# A nanobody against a MarR-type helix-turn-helix protein

The surface this nanobody covers on its target, an HTH marR-type domain-containing protein, has two adjoining parts. Helices and their connecting loop present histidines and nonpolar side chains, while nearby strands and a loop present tyrosines among charged, mostly acidic residues.

Target sequence: MRPVVSWMTKSDDAILEFLAHHGIALPPTAIAFNVENVSRPTIDRRLPKLEEAGLVKRYEDPQGYTEITDRGRDYLAGELDADDLEDVGDE

Starting nanobody: QWQLVESGGGLVQAGGSLRLSCTASGFDISGYQLAWYRQTAGNEREWVAFISPYGKLVYAKSVKGRFTISRDNAKNTVYLQMNSLKPEDTAVYYCATLEKYSPRTLKLHWGQGTPVTVSS

Predicted starting complex, target first:
Amino acid sequence: MRPVVSWMTKSDDAILEFLAHHGIALPPTAIAFNVENVSRPTIDRRLPKLEEAGLVKRYEDPQGYTEITDRGRDYLAGELDADDLEDVGDE
Amino acid sequence: QWQLVESGGGLVQAGGSLRLSCTASGFDISGYQLAWYRQTAGNEREWVAFISPYGKLVYAKSVKGRFTISRDNAKNTVYLQMNSLKPEDTAVYYCATLEKYSPRTLKLHWGQGTPVTVSS
Repeated sequence: MRPVVSWMTKSDDAILEFLAHHGIALPPTAIAFNVENVSRPTIDRRLPKLEEAGLVKRYEDPQGYTEITDRGRDYLAGELDADDLEDVGDE
Repeated sequence: QWQLVESGGGLVQAGGSLRLSCTASGFDISGYQLAWYRQTAGNEREWVAFISPYGKLVYAKSVKGRFTISRDNAKNTVYLQMNSLKPEDTAVYYCATLEKYSPRTLKLHWGQGTPVTVSS
């Protein structure tokens, strides 16, 4: 069971699941096109928060290419403590 | 020296098909994501398709259902099967691989490109 984390949204789970399924660095347009019910503006708002929490890695060149981290995979697998994620995400 | 060489481009009538190939040398593609991009005159290169090291596929909206990216690791080659071609698919097609270059940057290694012209 994934931890319940107060700042995380359903969009975050969908983004992380998509990135984990593909396991590569993808541009935000590919993420938005392939993640159902998550708009490009939502992708742009959520990726920085997920990066701050260490769940994804965002590249500066090519700009915005994003991949899931090992910590992000651990979140999806229910292997992280909610308290560790609450402390990072509250900022 | 990492090299990528595309082939298979040409002139084709709308509705037709082409298969592009990209053969790598200087590295083993099995550990890397591979991609096809395309470029029309005066425009930036646009991504077309990605394939992961494990065979997972991502397509641009404009080509999904018509194009298929695939890889043959034994031949160190990536392919783009292009079906139901349209005049707007006319472009120079590039294969690419992404190398993790630094904590914040990916390095794209490009081929020289193969031109595709789709006539109406």

All structures and outcomes here are computed, not measured, and real binding may differ. Numbering runs sequentially along each chain, without an antibody scheme.

The binder's CDR1, CDR2 and framework mainly face the helical part, and CDR3 lies along the strands. Each variant makes substitutions in the incumbent, the best binder so far, and is compared with it.

## CDR3 and the charged edge

How does a variant with proline 103 to glycine and arginine 104 to glycine fare against the starting design?

Result: It is predicted to fare worse. Binder Arg104 originally forms salt bridges with target Glu51 and Glu60, while Pro103 only grazes the target. The variant cannot be placed reliably. Lost charge and a floppier loop are both plausible causes, and the paired substitutions do not separate them.

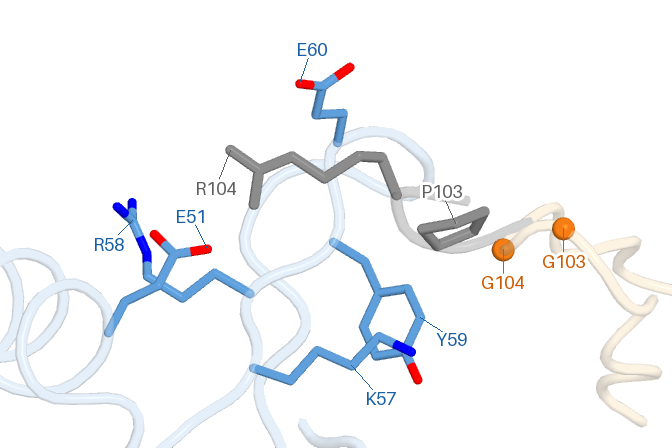
Proline 103 and arginine 104 to glycine, overlaid on the earlier pose, with old side chains gray, new ones orange, and target residues including Glu51, Lys57 and Glu60 blue. The close-ups each come from a single predicted structure, whose polar contacts are dashed; the text counts only contacts that most of the models share.

Suppose lysine 100 to arginine is introduced. What happens to binding?

Result: Predicted binding improves, and this variant becomes the incumbent. Both side chains form a salt bridge with target Glu67. Arginine's longer reach and broad guanidinium group may suit that carboxylate better.

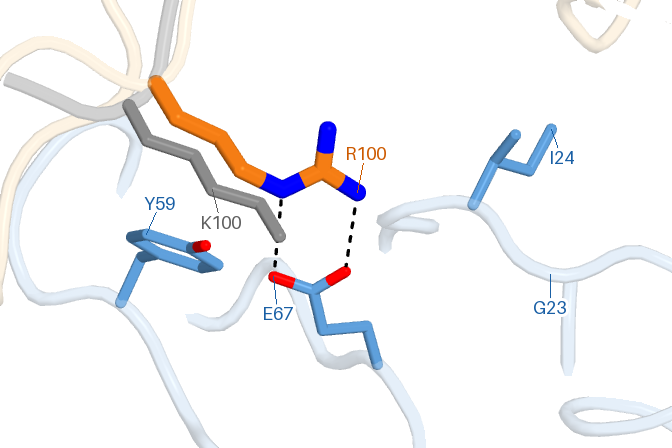
Lysine 100 to arginine, with target Gly23, Ile24, Tyr59 and Glu67.

How does binding shift if the binder takes on threonine 105 to serine?

Result: It is expected to weaken greatly. Binder Thr105 rests against target Asp61, whereas the serine variant has no dependable pose. Serine keeps the hydroxyl but lacks the methyl group, which may supply packing or help shape the loop.

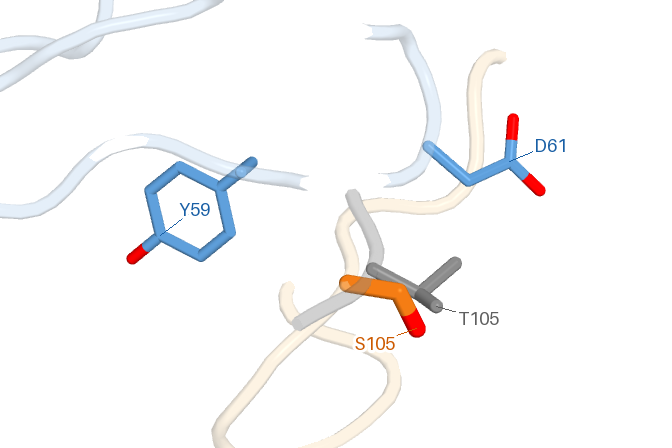
Threonine 105 to serine, with target Tyr59 and Asp61.

What change in predicted affinity follows from arginine 100 to asparagine?

Result: Predicted affinity falls sharply. The incumbent's arginine pairs with target Glu67, and with asparagine the binder's placement becomes uncertain. A short, neutral amide probably cannot replace that salt bridge.

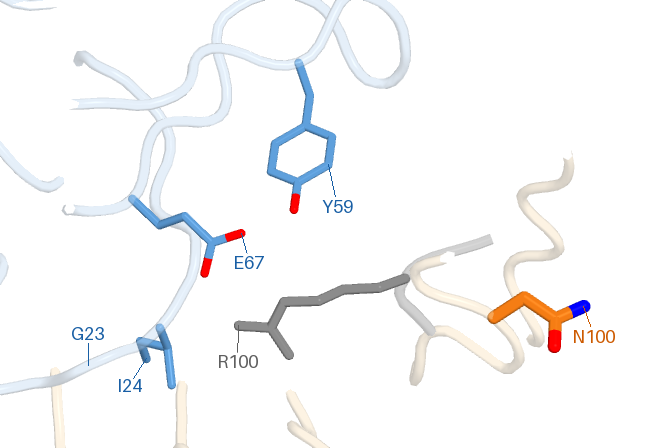
Arginine 100 to asparagine, overlaid on the earlier pose, with target Gly23, Ile24, Tyr59 and Glu67.

How does the arginine 100 to histidine variant compare with the incumbent?

Result: It fares far worse in the prediction, and no clear binding arrangement emerges. Histidine is shorter than arginine and mostly uncharged at neutral pH, again suggesting that target Glu67 favors a long, positive partner.

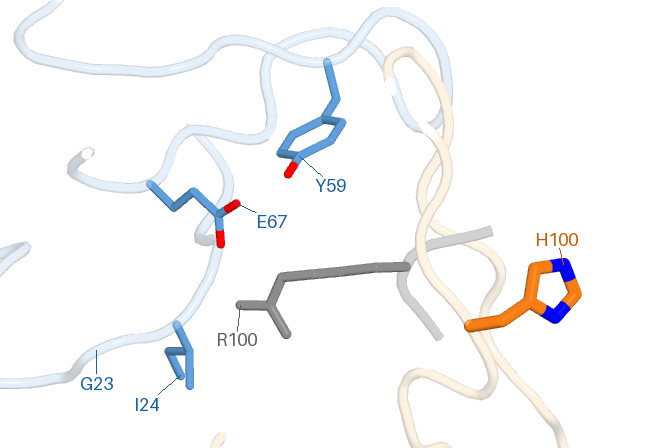
Arginine 100 to histidine, with target Gly23, Ile24, Tyr59 and Glu67.

Suppose the binder carries arginine 104 to tryptophan. What becomes of its binding?

Result: Modelled binding weakens greatly. In the incumbent, Arg104 makes backbone hydrogen bonds with target Glu60 and Asp61, and a salt bridge with that glutamate. Tryptophan leaves the complex unresolved, perhaps because its rigid ring offers neither charge nor flexibility.

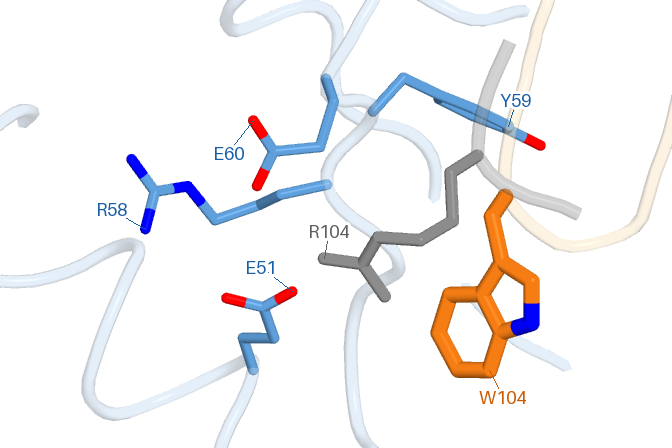
Arginine 104 to tryptophan, with target Glu51, Arg58, Tyr59 and Glu60.

How does binding shift with arginine 104 to glutamine?

Result: It is predicted to be much weaker, with no trustworthy pose. Glutamine is flexible and polar, so excess bulk cannot explain every loss at this position. Positive charge near target Glu60 probably matters.

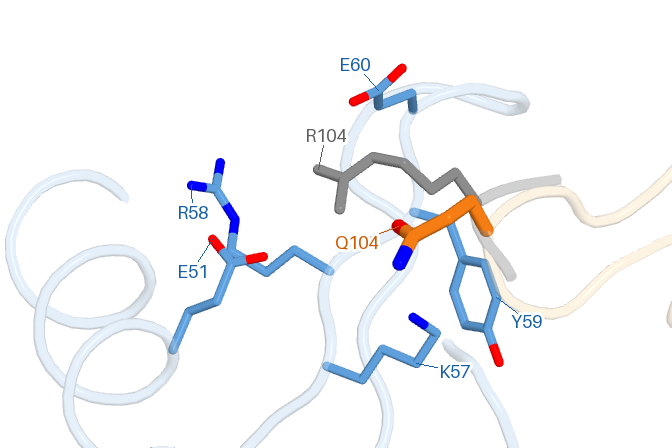
Arginine 104 to glutamine, with target Glu51, Lys57 and Glu60 among those shown.

What happens to predicted affinity with arginine 104 to asparagine plus threonine 105 to arginine?

Result: Predicted affinity falls. Binder Asn104 hydrogen-bonds to target Lys57 instead of Glu60 and Asp61, and binder Arg105 merely brushes target Tyr59. Elsewhere the binder gains contacts with target Pro62 and Tyr59 but loses others with His22, Pro27 and Tyr65. Moving the arginine along the loop apparently does not preserve its role.

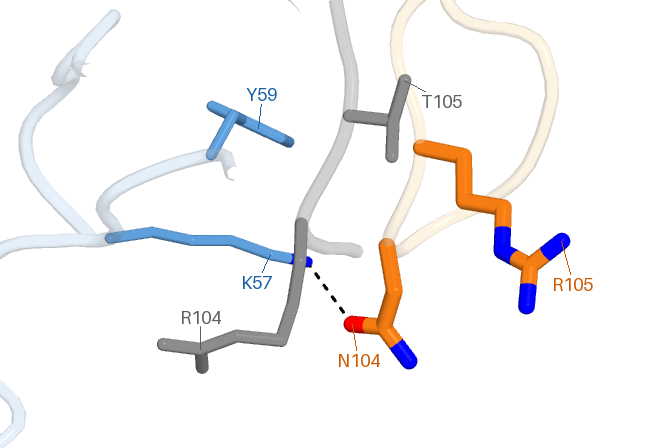
Arginine 104 to asparagine and threonine 105 to arginine, with the old binder overlaid on the new pose near target Lys57 and Tyr59.

## CDR2 and the base of CDR3

How does a variant with leucine 57 to phenylalanine and leucine 108 to tryptophan fare?

Result: It is predicted to fare worse than the incumbent. Binder residue 57 keeps its backbone hydrogen bond to target His22, and the tryptophan retains contact with target Pro62 while adding Tyr65. These contacts do not explain the decline.

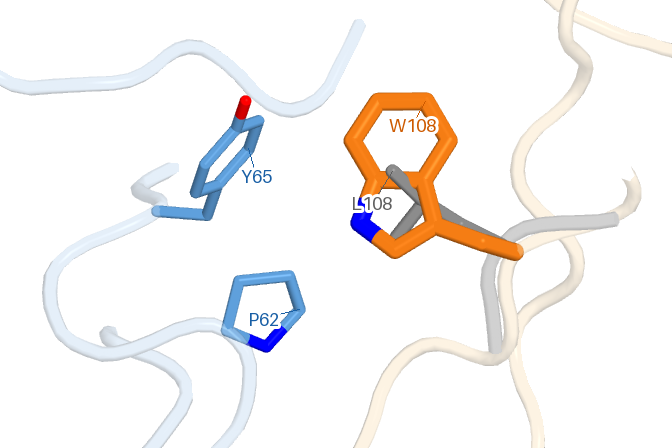
Leucine 108 to tryptophan, with target Pro62 and Tyr65.

Suppose tyrosine 54 to arginine is introduced. What happens to binding?

Result: Predicted binding improves greatly, and Arg54 joins Arg100 in the incumbent. Neither the tyrosine nor its replacement touches the target consistently, so contacts offer no explanation. Longer-range attraction to an overall acidic target is one possibility.

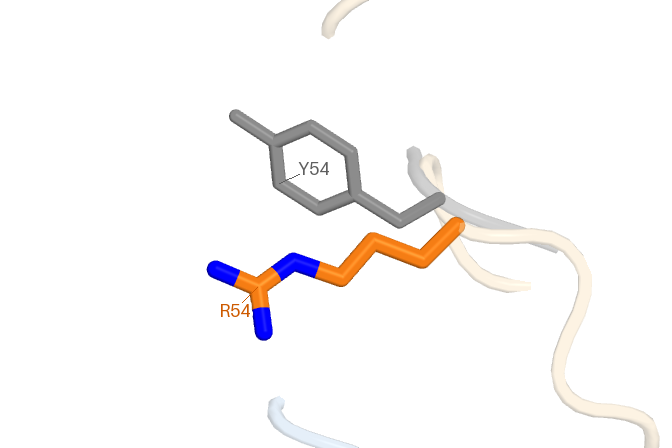
Tyrosine 54 to arginine, with no target residue close enough to show.

How does binding shift if the binder takes on leucine 57 to isoleucine and tyrosine 59 to glycine?

Result: It is expected to weaken greatly. The binder sits differently, with its residue 57 trading the hydrogen bond to target His22 for a glancing contact with Phe33. Binder residue 59 loses its light touch on target Asn34. Either substitution could disturb the shape of CDR2.

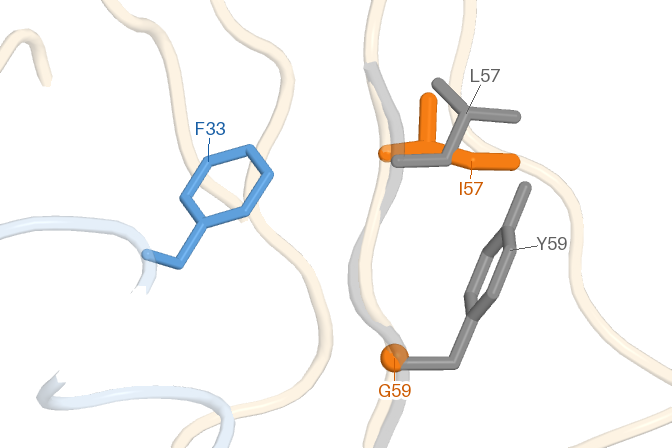
Leucine 57 to isoleucine and tyrosine 59 to glycine, with the old binder overlaid on the new pose near target Phe33.

What change in predicted affinity results from proline 53 to asparagine?

Result: Predicted affinity drops steeply. Binder Pro53 only skims target Ile24, yet its replacement leaves no reliable pose. Proline restricts the backbone, so its value may lie in holding CDR2 in shape.

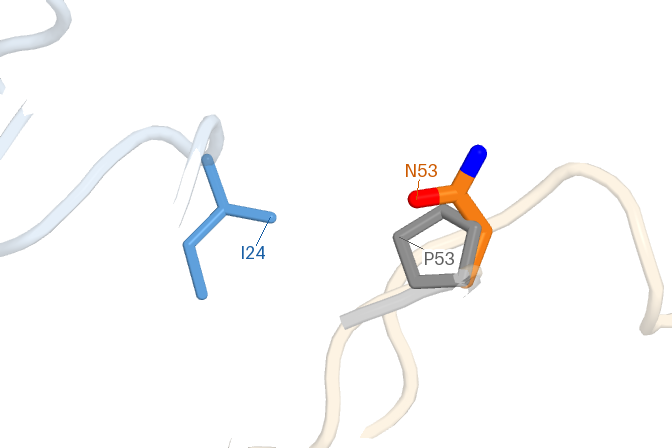
Proline 53 to asparagine, overlaid on the earlier pose, with target Ile24.

## The nonpolar centre

How does the leucine 106 to isoleucine variant compare with the incumbent?

Result: It is predicted to fare far worse. Binder Leu106 nestles among target Ala25, Tyr59, Pro62 and Tyr65, and its backbone pairs with that of target Asp61. The variant cannot be positioned with confidence. Isoleucine branches nearer the backbone, which may upset both packing and pairing.

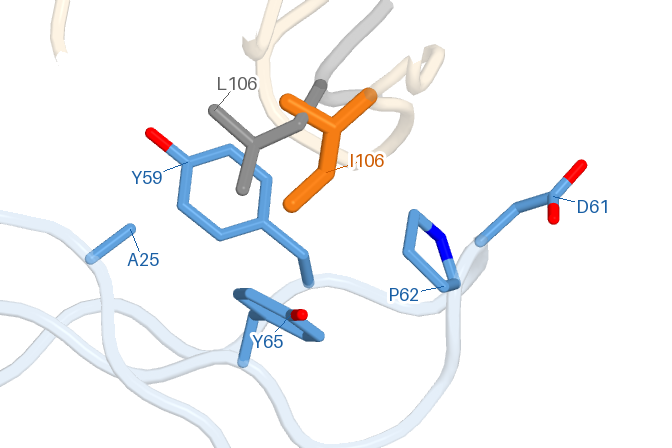
Leucine 106 to isoleucine, with target Ala25, Tyr59, Asp61, Pro62 and Tyr65.

Suppose the binder carries leucine 98 to isoleucine. What becomes of its binding?

Result: Modelled binding weakens greatly. Both side chains lie against target Tyr65, but binder Arg104 loses its backbone bond to target Asp61, and binder Leu106 loses touch with target Ala25. The altered branching seems to displace other parts of CDR3.

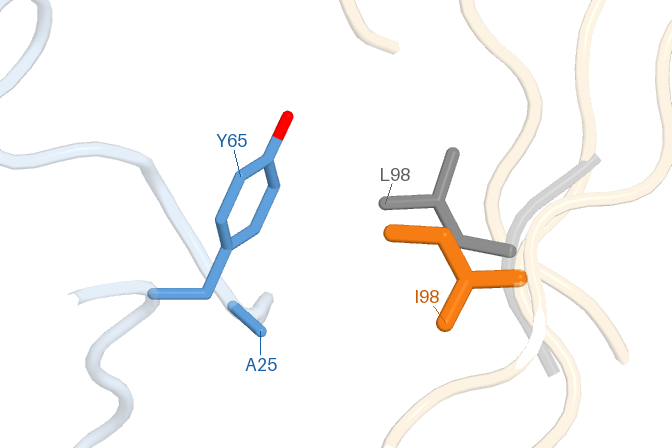
Leucine 98 to isoleucine, with target Ala25 and Tyr65.

How does binding shift with valine 58 to tyrosine?

Result: It is expected to be far weaker. Binder Val58 fits against target His22 and Leu26, while the tyrosine variant has no convincing placement. The space probably cannot hold a large aromatic ring.

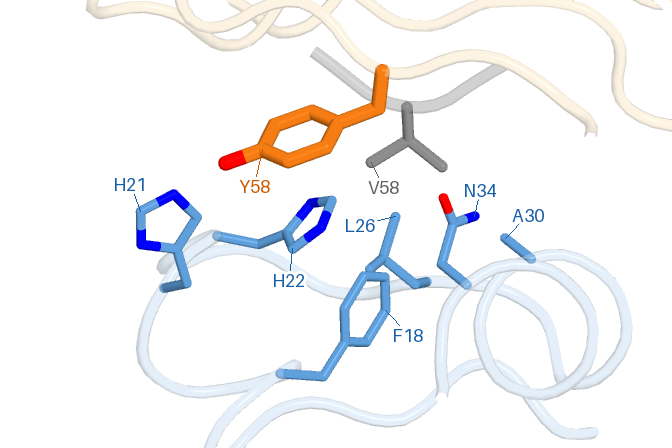
Valine 58 to tyrosine, with target residues including Phe18, His22 and Leu26.

What happens to predicted affinity with lysine 56 to threonine plus leucine 106 to methionine?

Result: Predicted affinity falls sharply. The threonine hydrogen-bonds to target His22, replacing lysine's packing against His21 and His22, while methionine keeps leucine's partners. Backbone bonds from binder Leu57 to target His22 and from binder Arg104 to target Asp61 disappear. Those losses may matter, but neither substitution can be singled out.

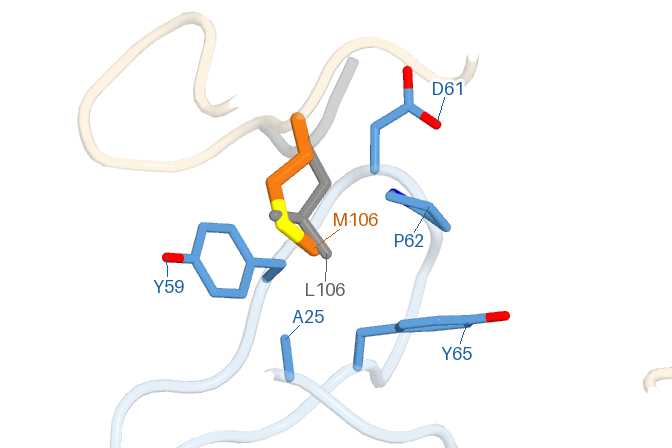
Leucine 106 to methionine, with target Ala25, Tyr59, Asp61, Pro62 and Tyr65.

## Polar contacts around the centre

How does the glutamine 33 to arginine variant fare against the incumbent?

Result: It fares far worse in the prediction. Binder Gln33, in CDR1, leans on target Ile24 and hydrogen-bonds to the backbone of target Ala25. With arginine the pose is uncertain, suggesting that a longer, charged group does not suit this spot.

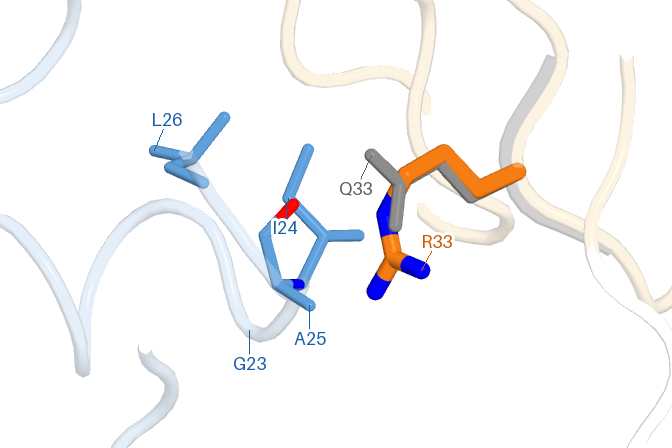
Glutamine 33 to arginine, overlaid on the earlier pose, with target Gly23 through Leu26.

Suppose lysine 56 to arginine and proline 103 to glutamate are introduced together. What happens to binding?

Result: Predicted binding improves, and both are carried forward. Binder Arg56 still lies against target His21 and His22. Binder Glu103 keeps the incumbent's backbone hydrogen bond to target Lys57 and adds a salt bridge with it, while binder Arg100 gains a hydrogen bond to the backbone of target Gly23. The new charge pair plausibly helps, though neither substitution is tested alone.

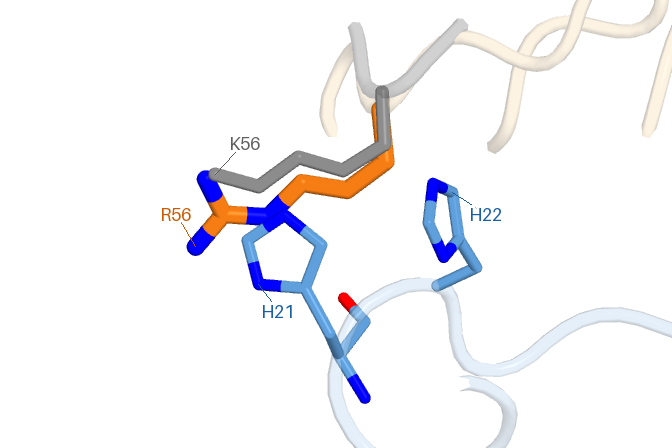
Lysine 56 to arginine, with target His21 and His22.

How does binding shift if the binder takes on arginine 100 to tyrosine?

Result: It is expected to weaken greatly. Binder Arg100 links target Gly23 and Glu67, whereas tyrosine yields no well-defined complex. Like asparagine and histidine, it can hydrogen-bond but probably cannot make up for the missing charge.

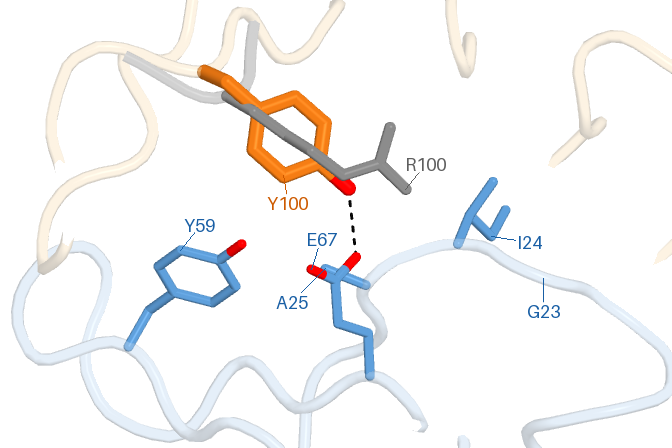
Arginine 100 to tyrosine, with target residues including Gly23, Tyr59 and Glu67.

## The whole interface

The best design combines tyrosine 54 to arginine, lysine 56 to arginine, lysine 100 to arginine and proline 103 to glutamate. It is predicted to bind far better than the start, and its interface is modelled with confidence.

Final nanobody: QWQLVESGGGLVQAGGSLRLSCTASGFDISGYQLAWYRQTAGNEREWVAFISPRGRLVYAKSVKGRFTISRDNAKNTVYLQMNSLKPEDTAVYYCATLERYSERTLKLHWGQGTPVTVSS

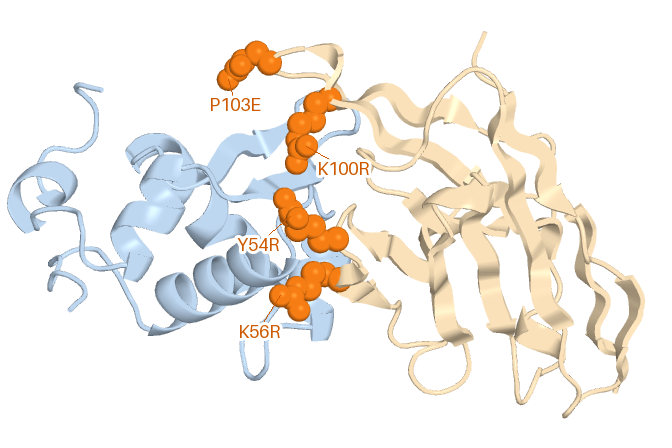
The final complex, with the target pale blue, the binder pale orange and side chains that differ from the start as orange spheres.

Along the target's charged edge, the predictions favor complementary charges in CDR3: arginine at binder position 100 for target Glu67, and arginine at 104 beside target Glu60, although the final model shows backbone bonds and packing there without the salt bridge. Glutamate at binder position 103, facing target Lys57, is favored together with arginine at 56. Binder Arg54 is favored despite lacking a steady partner.

In the centre, the predictions favor exact shapes on the binder: leucines at 98 and 106 against target Tyr65, a compact valine at 58, threonine at 105, glutamine at 33 and proline at 53. Binder Tyr37, Trp47 and Phe50 also line the interface, though no variant tests them.

The predictions argue against removing positive charge at binder positions 100 and 104, enlarging the side chains at 33 and 58, or disturbing the backbone hydrogen bonds to target His22 and Asp61. Even conservative substitutions in CDR3, such as leucine to isoleucine or threonine to serine, can carry a large predicted cost.